The target is the Glu S.griseus protease inhibitor from Mesangiospermae.

Target sequence: MASECKGKSSWPELVGVEGTVAVATIERENPLVDANTVLKGSIVTADFRCDRVRVWVTKHGIVYQAPRIG

Starting minibinder: SLRRMIKAFKKKAKRIISGYVKNGEYDKAKKAVIEAIRELVKFALLVDEYENDEEGINLIIELLKFMQAQLKDNSQFEPLLKRIQNMIDALN

Computed backbone of the complex, before any changes:
Amino acid sequence: MASECKGKSSWPELVGVEGTVAVATIERENPLVDANTVLKGSIVTADFRCDRVRVWVTKHGIVYQAPRIG
Amino acid sequence: SLRRMIKAFKKKAKRIISGYVKNGEYDKAKKAVIEAIRELVKFALLVDEYENDEEGINLIIELLKFMQAQLKDNSQFEPLLKRIQNMIDALN
């Protein structure tokens, strides 16, 4: 299922990057996904989507884990 | 402790300049910089748990600027220098 998501699927190089810059980079590098910042500690759905990248950020907007399709 | 983390970070940054870069071990130097950034992100996560995080944030900025100083004027590190500056800008 995950192996059928198209394009780049993980961005470990974006750890430490500011969230809005990370979102822009992700959508440029894979135009099939929508990327959005998600504040550390937010409750999110447990489903999987090939067109979604959650960009987890601290309260200062720093990406703290590798963004990935899911 | 913060003092131990500061000392370890500065020692690693010096190794990048005096060791890996001088020996032409650019892939190894880049990996070391990436790991240093990830260590500072772990520190940012710890600081993020405190209501008053100004002192911790300023220390992270100081360490990021120290790393920039060790890497400046070397074109091999230009993308990483920009990533470091982006993190500094976000924390300010």

All structures and binding outcomes here are computational predictions, and none has been measured.

Round 1 tries Asn52→Asp + Gln70→Glu + Met87→Phe on the starting binder, our baseline, and the model expects binding to fall sharply. Of the original residues, only Met87 has steady contacts, resting on the target's Gly16 and Ile62. The variant cannot be placed reliably on the target, so the rigid ring and the added negative charges all remain suspects.

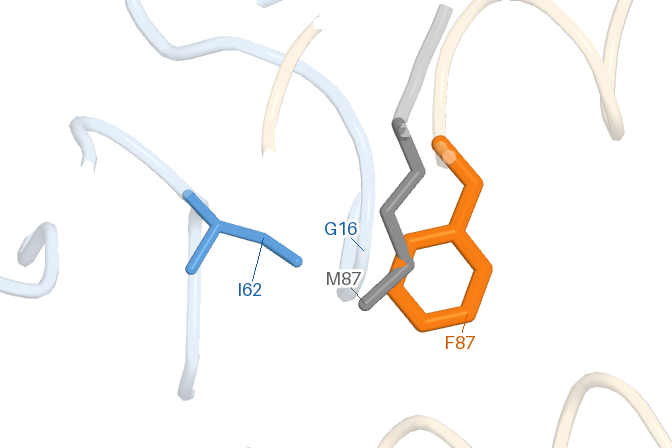
Met87→Phe, with the old side chain in gray, the new one in orange, and target Gly16 and Ile62 in blue. Each close-up shows one of several predicted models, with close polar atoms joined by dashes; a bond that most other predictions lack is treated as absent in the text.

In round 2, Asp48→Glu + Gln70→Glu + Arg83→Ile is predicted to be a much weaker binder than the baseline. Asp48, on helix 2, forms a salt bridge with target Lys40, while Arg83, on helix 4, hydrogen-bonds to the backbone of target Glu13. Isoleucine's side chain cannot make that bond, which may matter, but there is no trustworthy complex to inspect.

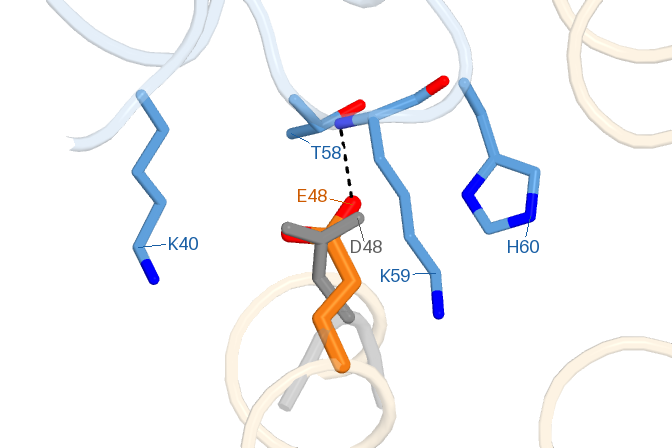
Asp48→Glu beside target Lys40, Thr58, Lys59 and His60.

For round 3's Ile37→Lys + Ile57→Lys + Asn86→Ser, predicted affinity falls steeply. The isoleucines graze target Val15 and Gly16 and lean on His60, respectively, and Asn86 bonds to the backbone of target Glu18. No clear binding mode emerges, perhaps because charged lysines suit these hydrophobic positions poorly.

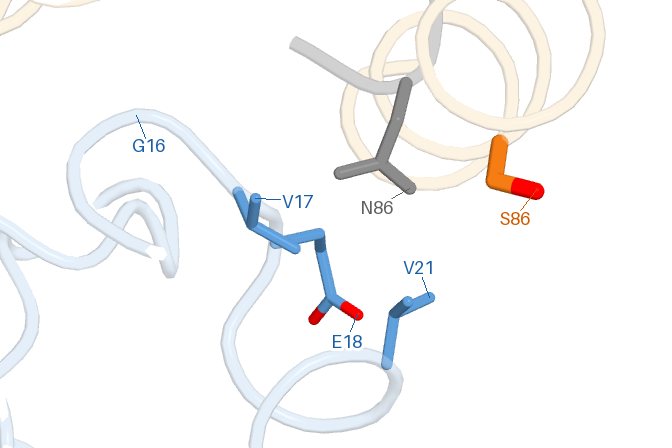
Asn86→Ser near target Gly16, Val17, Glu18 and Val21.

With Ile37→Arg + Arg38→His + Asp48→Tyr in round 4, modeled engagement of the target wanes drastically. In the baseline, Arg38 lies against target Val15 and Asp48 pairs with target Lys40. Tyrosine trades that charge for bulk, a plausible cost, though the variant's placement is too uncertain to say.

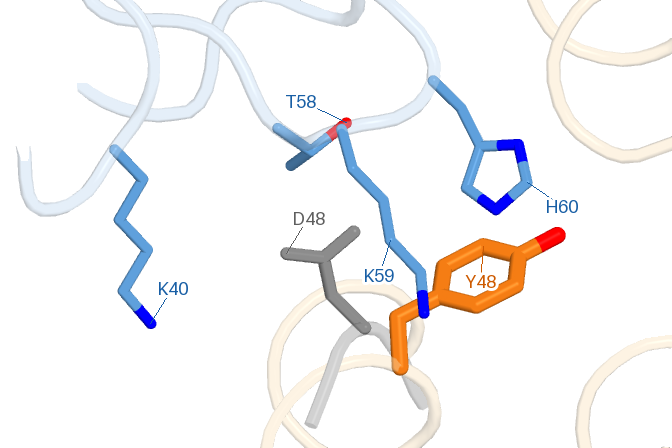
Asp48→Tyr with target Lys40, Thr58, Lys59 and His60.

Round 5 models Asn86→Arg + Met87→Phe + Ala90→Ser, which appears to impair binding severely. Asn86 and Ala90 both touch target Glu18, so an arginine here might seem a natural partner for the acid. Yet no convincing complex forms, and these changes may together crowd the contact face of helix 4.

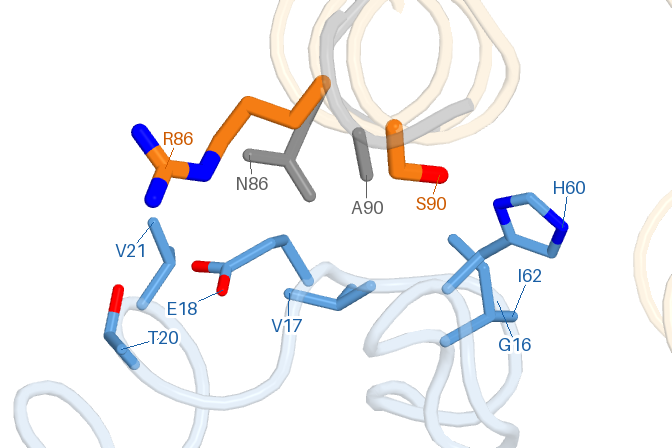
Asn86→Arg + Ala90→Ser overlaid on the baseline pose, near target Glu18, His60 and Ile62.

For Ala44→Leu + Asp48→Glu + Pro79→Glu in round 6, the model expects binding to rise substantially. Ala44 had no steady contact, whereas leucine reaches target Thr58 and Ile62. Glu48 gives up the salt bridge to target Lys40 but hydrogen-bonds to Thr58, His60 and the backbone of Lys59 and His60. Position 79 stays off the interface.

The added hydrophobic packing and the longer acid's reach probably outweigh the losses, which include binder Tyr50's backbone bond to target Lys59 and binder Leu91's contact with target Ile62. Glu48 also featured in round 2, so its company evidently matters. All three mutations carry forward as the new baseline.

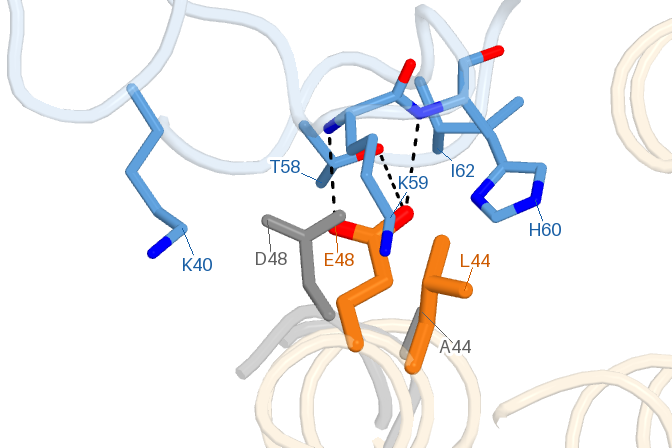
Ala44→Leu + Asp48→Glu among target Lys40, Thr58, Lys59, His60 and Ile62.

Round 7's Ile37→Ala + Glu48→Asn + Arg83→Asn is computed to be a far weaker binder, with no dependable pose. Each side chain shrinks. Asparagine may be too short to keep either Glu48's bonds to the target's Thr58–His60 loop or Arg83's bond to target Glu13.

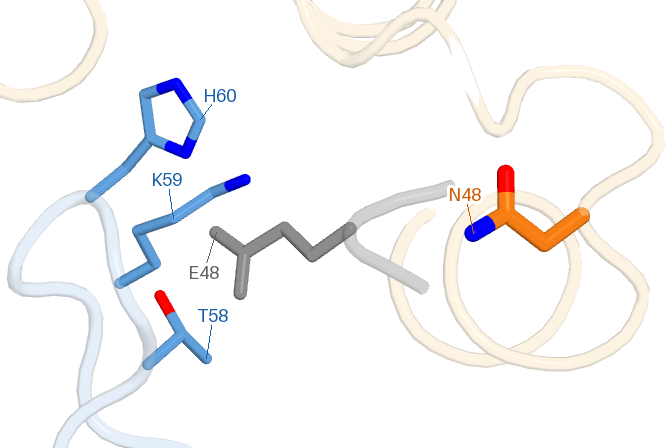
Glu48→Asn overlaid on the baseline pose, with target Thr58, Lys59 and His60.

For Glu48→Gln + Asp53→Leu + Met87→Leu in round 8, predicted affinity drops far below the baseline. Glutamine keeps Glu48's length without its charge, Leu53 cannot replace Asp53's salt bridge to target Lys59, and Leu87 reshapes the side chain facing target Ile62. Lost charge is a reasonable explanation, but the complex is unresolved.

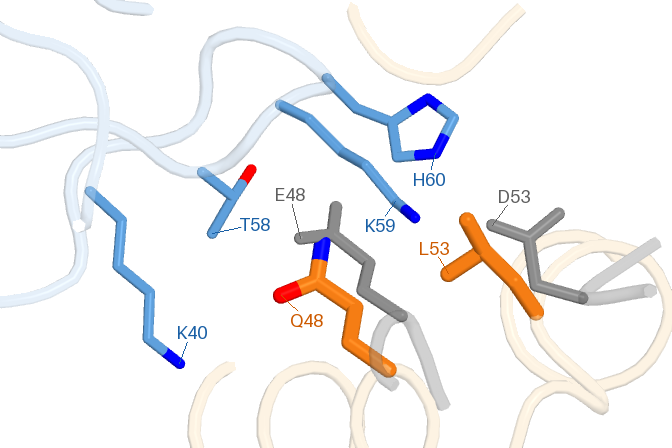
Glu48→Gln + Asp53→Leu near target Lys40, Thr58, Lys59 and His60.

In round 9, Leu45→Trp + Ile57→Trp + Arg83→Ile sees its modeled engagement fade sharply. Leu45 normally nestles against target Lys40 and Tyr64, and Ile57 against target His60. The variant finds no settled position, possibly because the tryptophans are too large and Arg83's hydrogen bond is removed too.

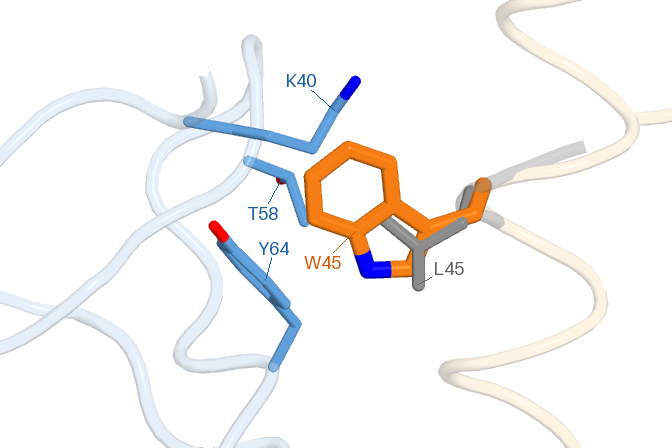
Leu45→Trp overlaid on the baseline pose, beside target Lys40, Thr58 and Tyr64.

Round 10 models Leu44→Arg + Glu48→Asp + Asp53→Ser, and binding appears to suffer badly. This puts a charge where leucine met target Thr58 and Ile62, shortens the acid at 48, and removes target Lys59's salt-bridge partner. Any of these could explain why no credible complex results.

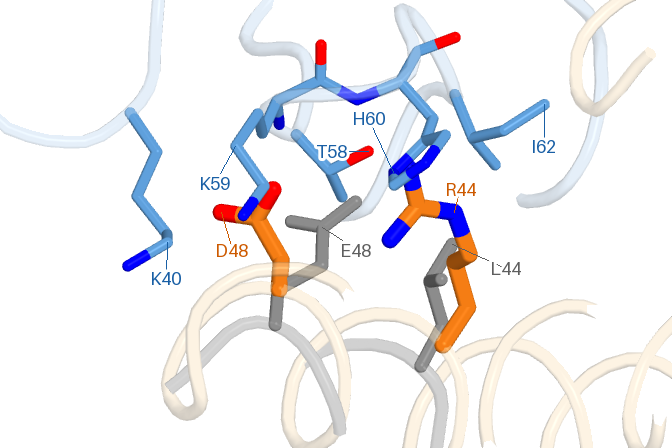
Leu44→Arg + Glu48→Asp overlaid on the baseline pose, near target Thr58, Lys59, His60 and Ile62.

For round 11's Ile37→Asn + Leu45→Asp + Met87→Gly, the model expects binding to plunge, and it offers no reliable pose. The mutations strip nonpolar side chains from beside target Val15, Tyr64 and Ile62. Asp45 could in principle pair with target Lys40, but any such attraction seems too little to repay the lost packing.

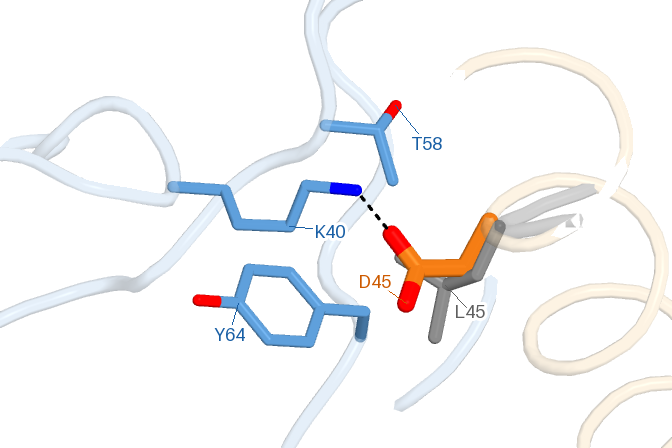
Leu45→Asp with target Lys40, Thr58 and Tyr64.

The Lys31→Arg + Arg38→Thr + Met87→Phe variant of round 12 is predicted to be a weaker binder than the baseline. Arg38 bonded to the backbone of target Pro12 and rested on Val15. Threonine only brushes Val15, and binder Val41 loses its hold there too. Phe87 keeps methionine's partners, target Gly16 and Ile62, while position 31 has none. The loosening around Val15 is the likeliest cause, despite new contacts from binder Leu45 to target Thr58 and binder Ala90 to target Ile62.

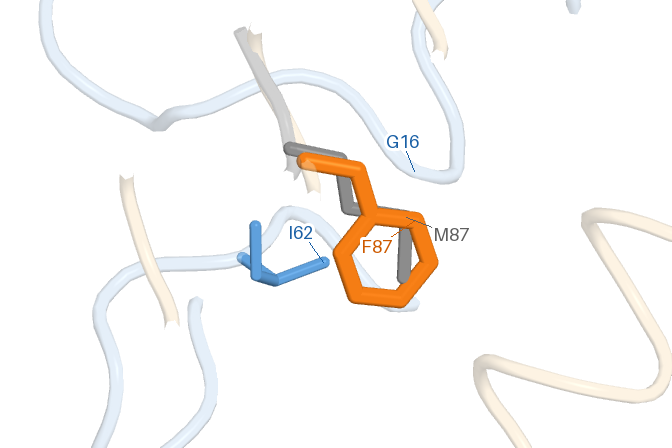
Met87→Phe against target Gly16 and Ile62.

For Arg38→Ala + Asp53→Leu + Leu91→Arg in round 13, computed affinity falls a long way. The side chains that bonded to target Pro12 and Lys59 are gone, and a positive charge replaces the leucine on target His60. Without a firm pose, these possible costs cannot be told apart.

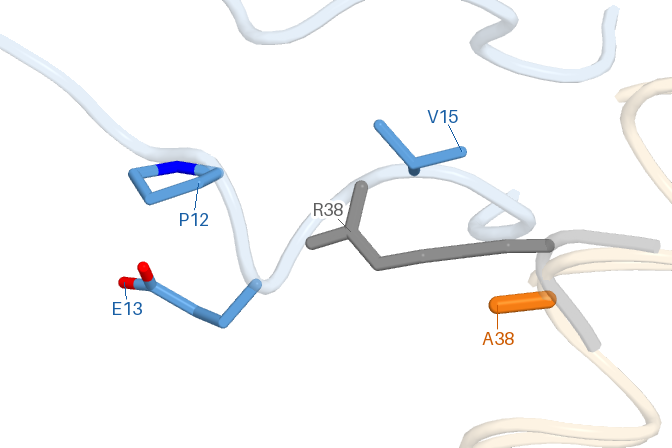
Arg38→Ala overlaid on the baseline pose, near target Pro12, Glu13 and Val15.

With Leu44→Met + Glu48→Asp + Lys65→Ser in round 14, predicted engagement weakens greatly. Methionine retains leucine's contacts with target Thr58 and Ile62, and position 65 makes no lasting contact either way. Asp48, however, merely rests on target Lys59, having lost all of glutamate's hydrogen bonds to the loop. Since the two acids carry the same charge, this suggests that one methylene group of reach matters here.

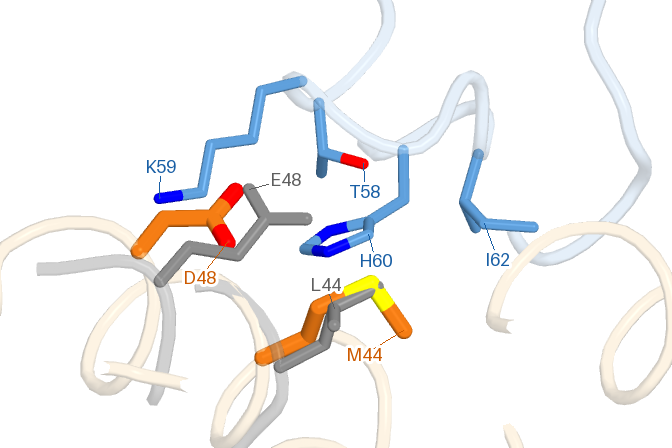
Leu44→Met + Glu48→Asp beside target Thr58, Lys59, His60 and Ile62.

Round 15 models Ile57→Leu + Ala90→Asp + Leu91→Tyr, which appears to damage binding heavily and leaves the pose uncertain. Ala90 sits against target Glu18, so aspartate may bring like charges together. The other mutations reshape side chains that flank target His60 and could spoil that fit.

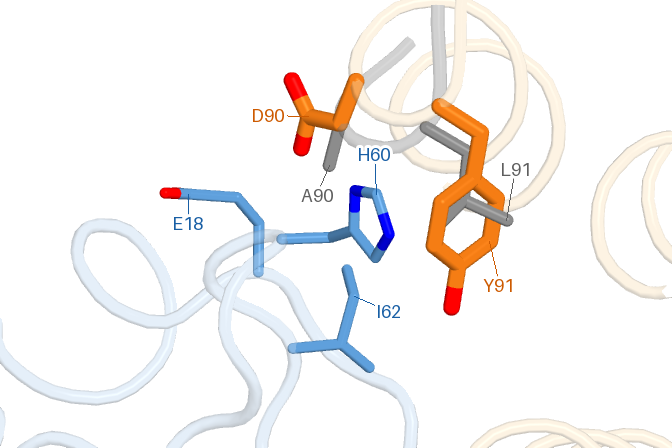
Ala90→Asp + Leu91→Tyr near target Glu18, His60 and Ile62.

For Leu44→Ile + Leu45→Ala + Asp53→Glu in round 16, the model expects a large fall in binding. Glu53 preserves the charge facing target Lys59, but alanine probably cannot span Leu45's distance to target Lys40 and Tyr64. Isoleucine, branching nearer the backbone, may also fit target Thr58 and Ile62 less well. No well-defined complex is available to confirm either idea.

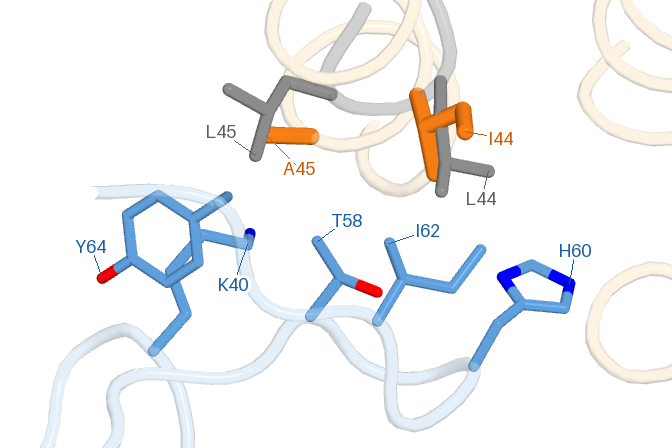
Leu44→Ile + Leu45→Ala with target Lys40, Thr58, Ile62 and Tyr64.

Round 17's Lys10→Ile + Asn86→Gly + Met87→Phe is predicted to be a stronger binder than the baseline. Position 10 stays clear of the target. Gly86 gives up asparagine's bond to the backbone of target Glu18 and only skims that residue, while Phe87 keeps target Ile62 but leaves Gly16.

The neighbors shift too. Binder Ala90 moves from target Glu18 to Ile62, binder Leu44 gains target His60 as binder Ile57 loses it, and binder Leu45 adds target Thr58. Glycine may give helix 4 room to settle with the ring against Ile62, which would fit Phe87's poorer showings alongside larger residues at 86, though no variant isolates this. All three mutations join the baseline.

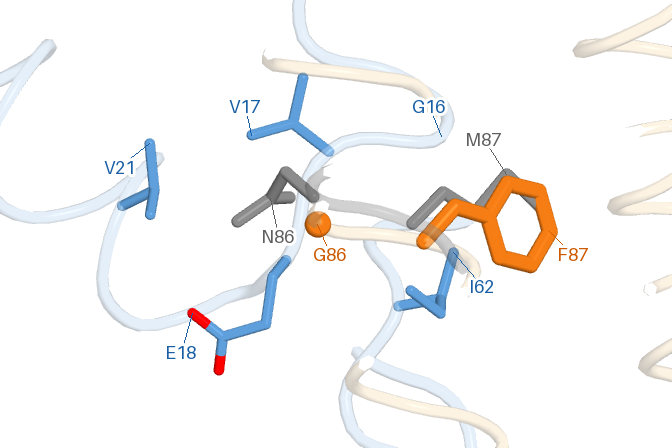
Asn86→Gly + Met87→Phe near target Gly16, Val17, Glu18 and Ile62.

For Val41→Tyr + Ala90→Tyr + Leu91→Val in round 18, predicted affinity declines steeply. Val41 fits against target Val15 and Tyr64, Ala90 against target Ile62, and Leu91 against target His60. The model cannot seat the variant with any certainty, perhaps because the tyrosines overfill sites suited to small residues.

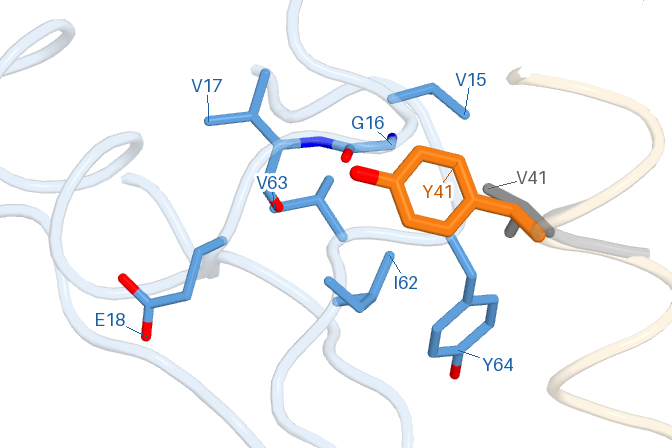
Val41→Tyr overlaid on the baseline pose, among target Val15, Gly16, Ile62 and Tyr64.

With Leu44→Met + Arg83→Glu + Phe87→Met in round 19, modeled engagement wanes sharply. Glu83 still touches target Val17 but loses arginine's bond to the backbone of target Glu13, whose charge may also repel it. Met44 keeps target Thr58 and Ile62 but cedes His60 to binder Ile57, and binder Leu45 slips off Thr58. Met87 regains target Gly16. Both the lost bond and the looser helix 2 packing could contribute.

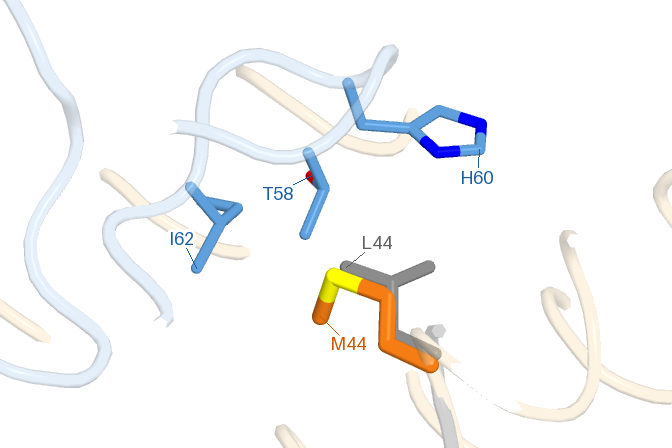
Leu44→Met beside target Thr58, His60 and Ile62.

The best design is the one from round 17, predicted to bind far better than the start, with a confidently modeled interface. It carries Lys10→Ile + Ala44→Leu + Asp48→Glu + Pro79→Glu + Asn86→Gly + Met87→Phe.

Final sequence: SLRRMIKAFIKKAKRIISGYVKNGEYDKAKKAVIEAIRELVKFLLLVEEYENDEEGINLIIELLKFMQAQLKDNSQFEELLKRIQGFIDALN

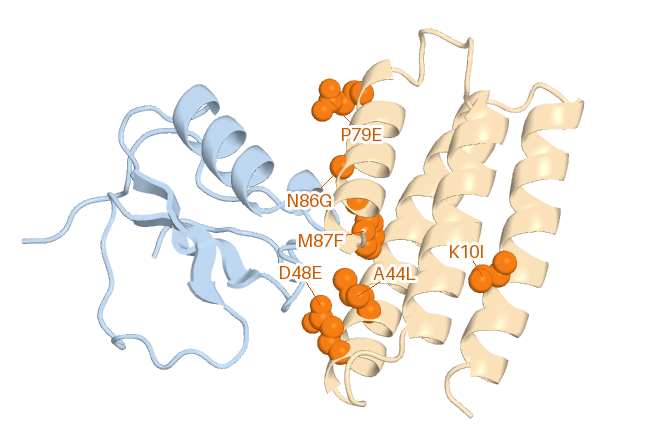
The final complex, with the target in pale blue, the binder in pale orange, and side chains that differ from the start as orange spheres.

What does this target want? Because the mutations came in groups, each position's role is an inference, but the predictions favor nonpolar packing from helices 2 and 4, bordered by long side chains that hydrogen-bond to the target's backbone. On binder helix 2, that means a compact Val41 against target Val15 and Tyr64, leucines at 44 and 45 covering target Thr58, Ile62 and Tyr64, and a glutamate at 48 that reaches the target's Thr58–His60 loop. On helix 4, they favor Phe87, in company with Gly86, and a small Ala90 against target Ile62, with Leu91 on target His60. Binder arginines 38 and 83 secure the backbone of target Pro12 and Glu13.

The predictions disfavor combinations that shorten or neutralize Glu48, replace either arginine, put charges into the nonpolar face, or crowd binder positions 41, 45 and 90 with large aromatic rings.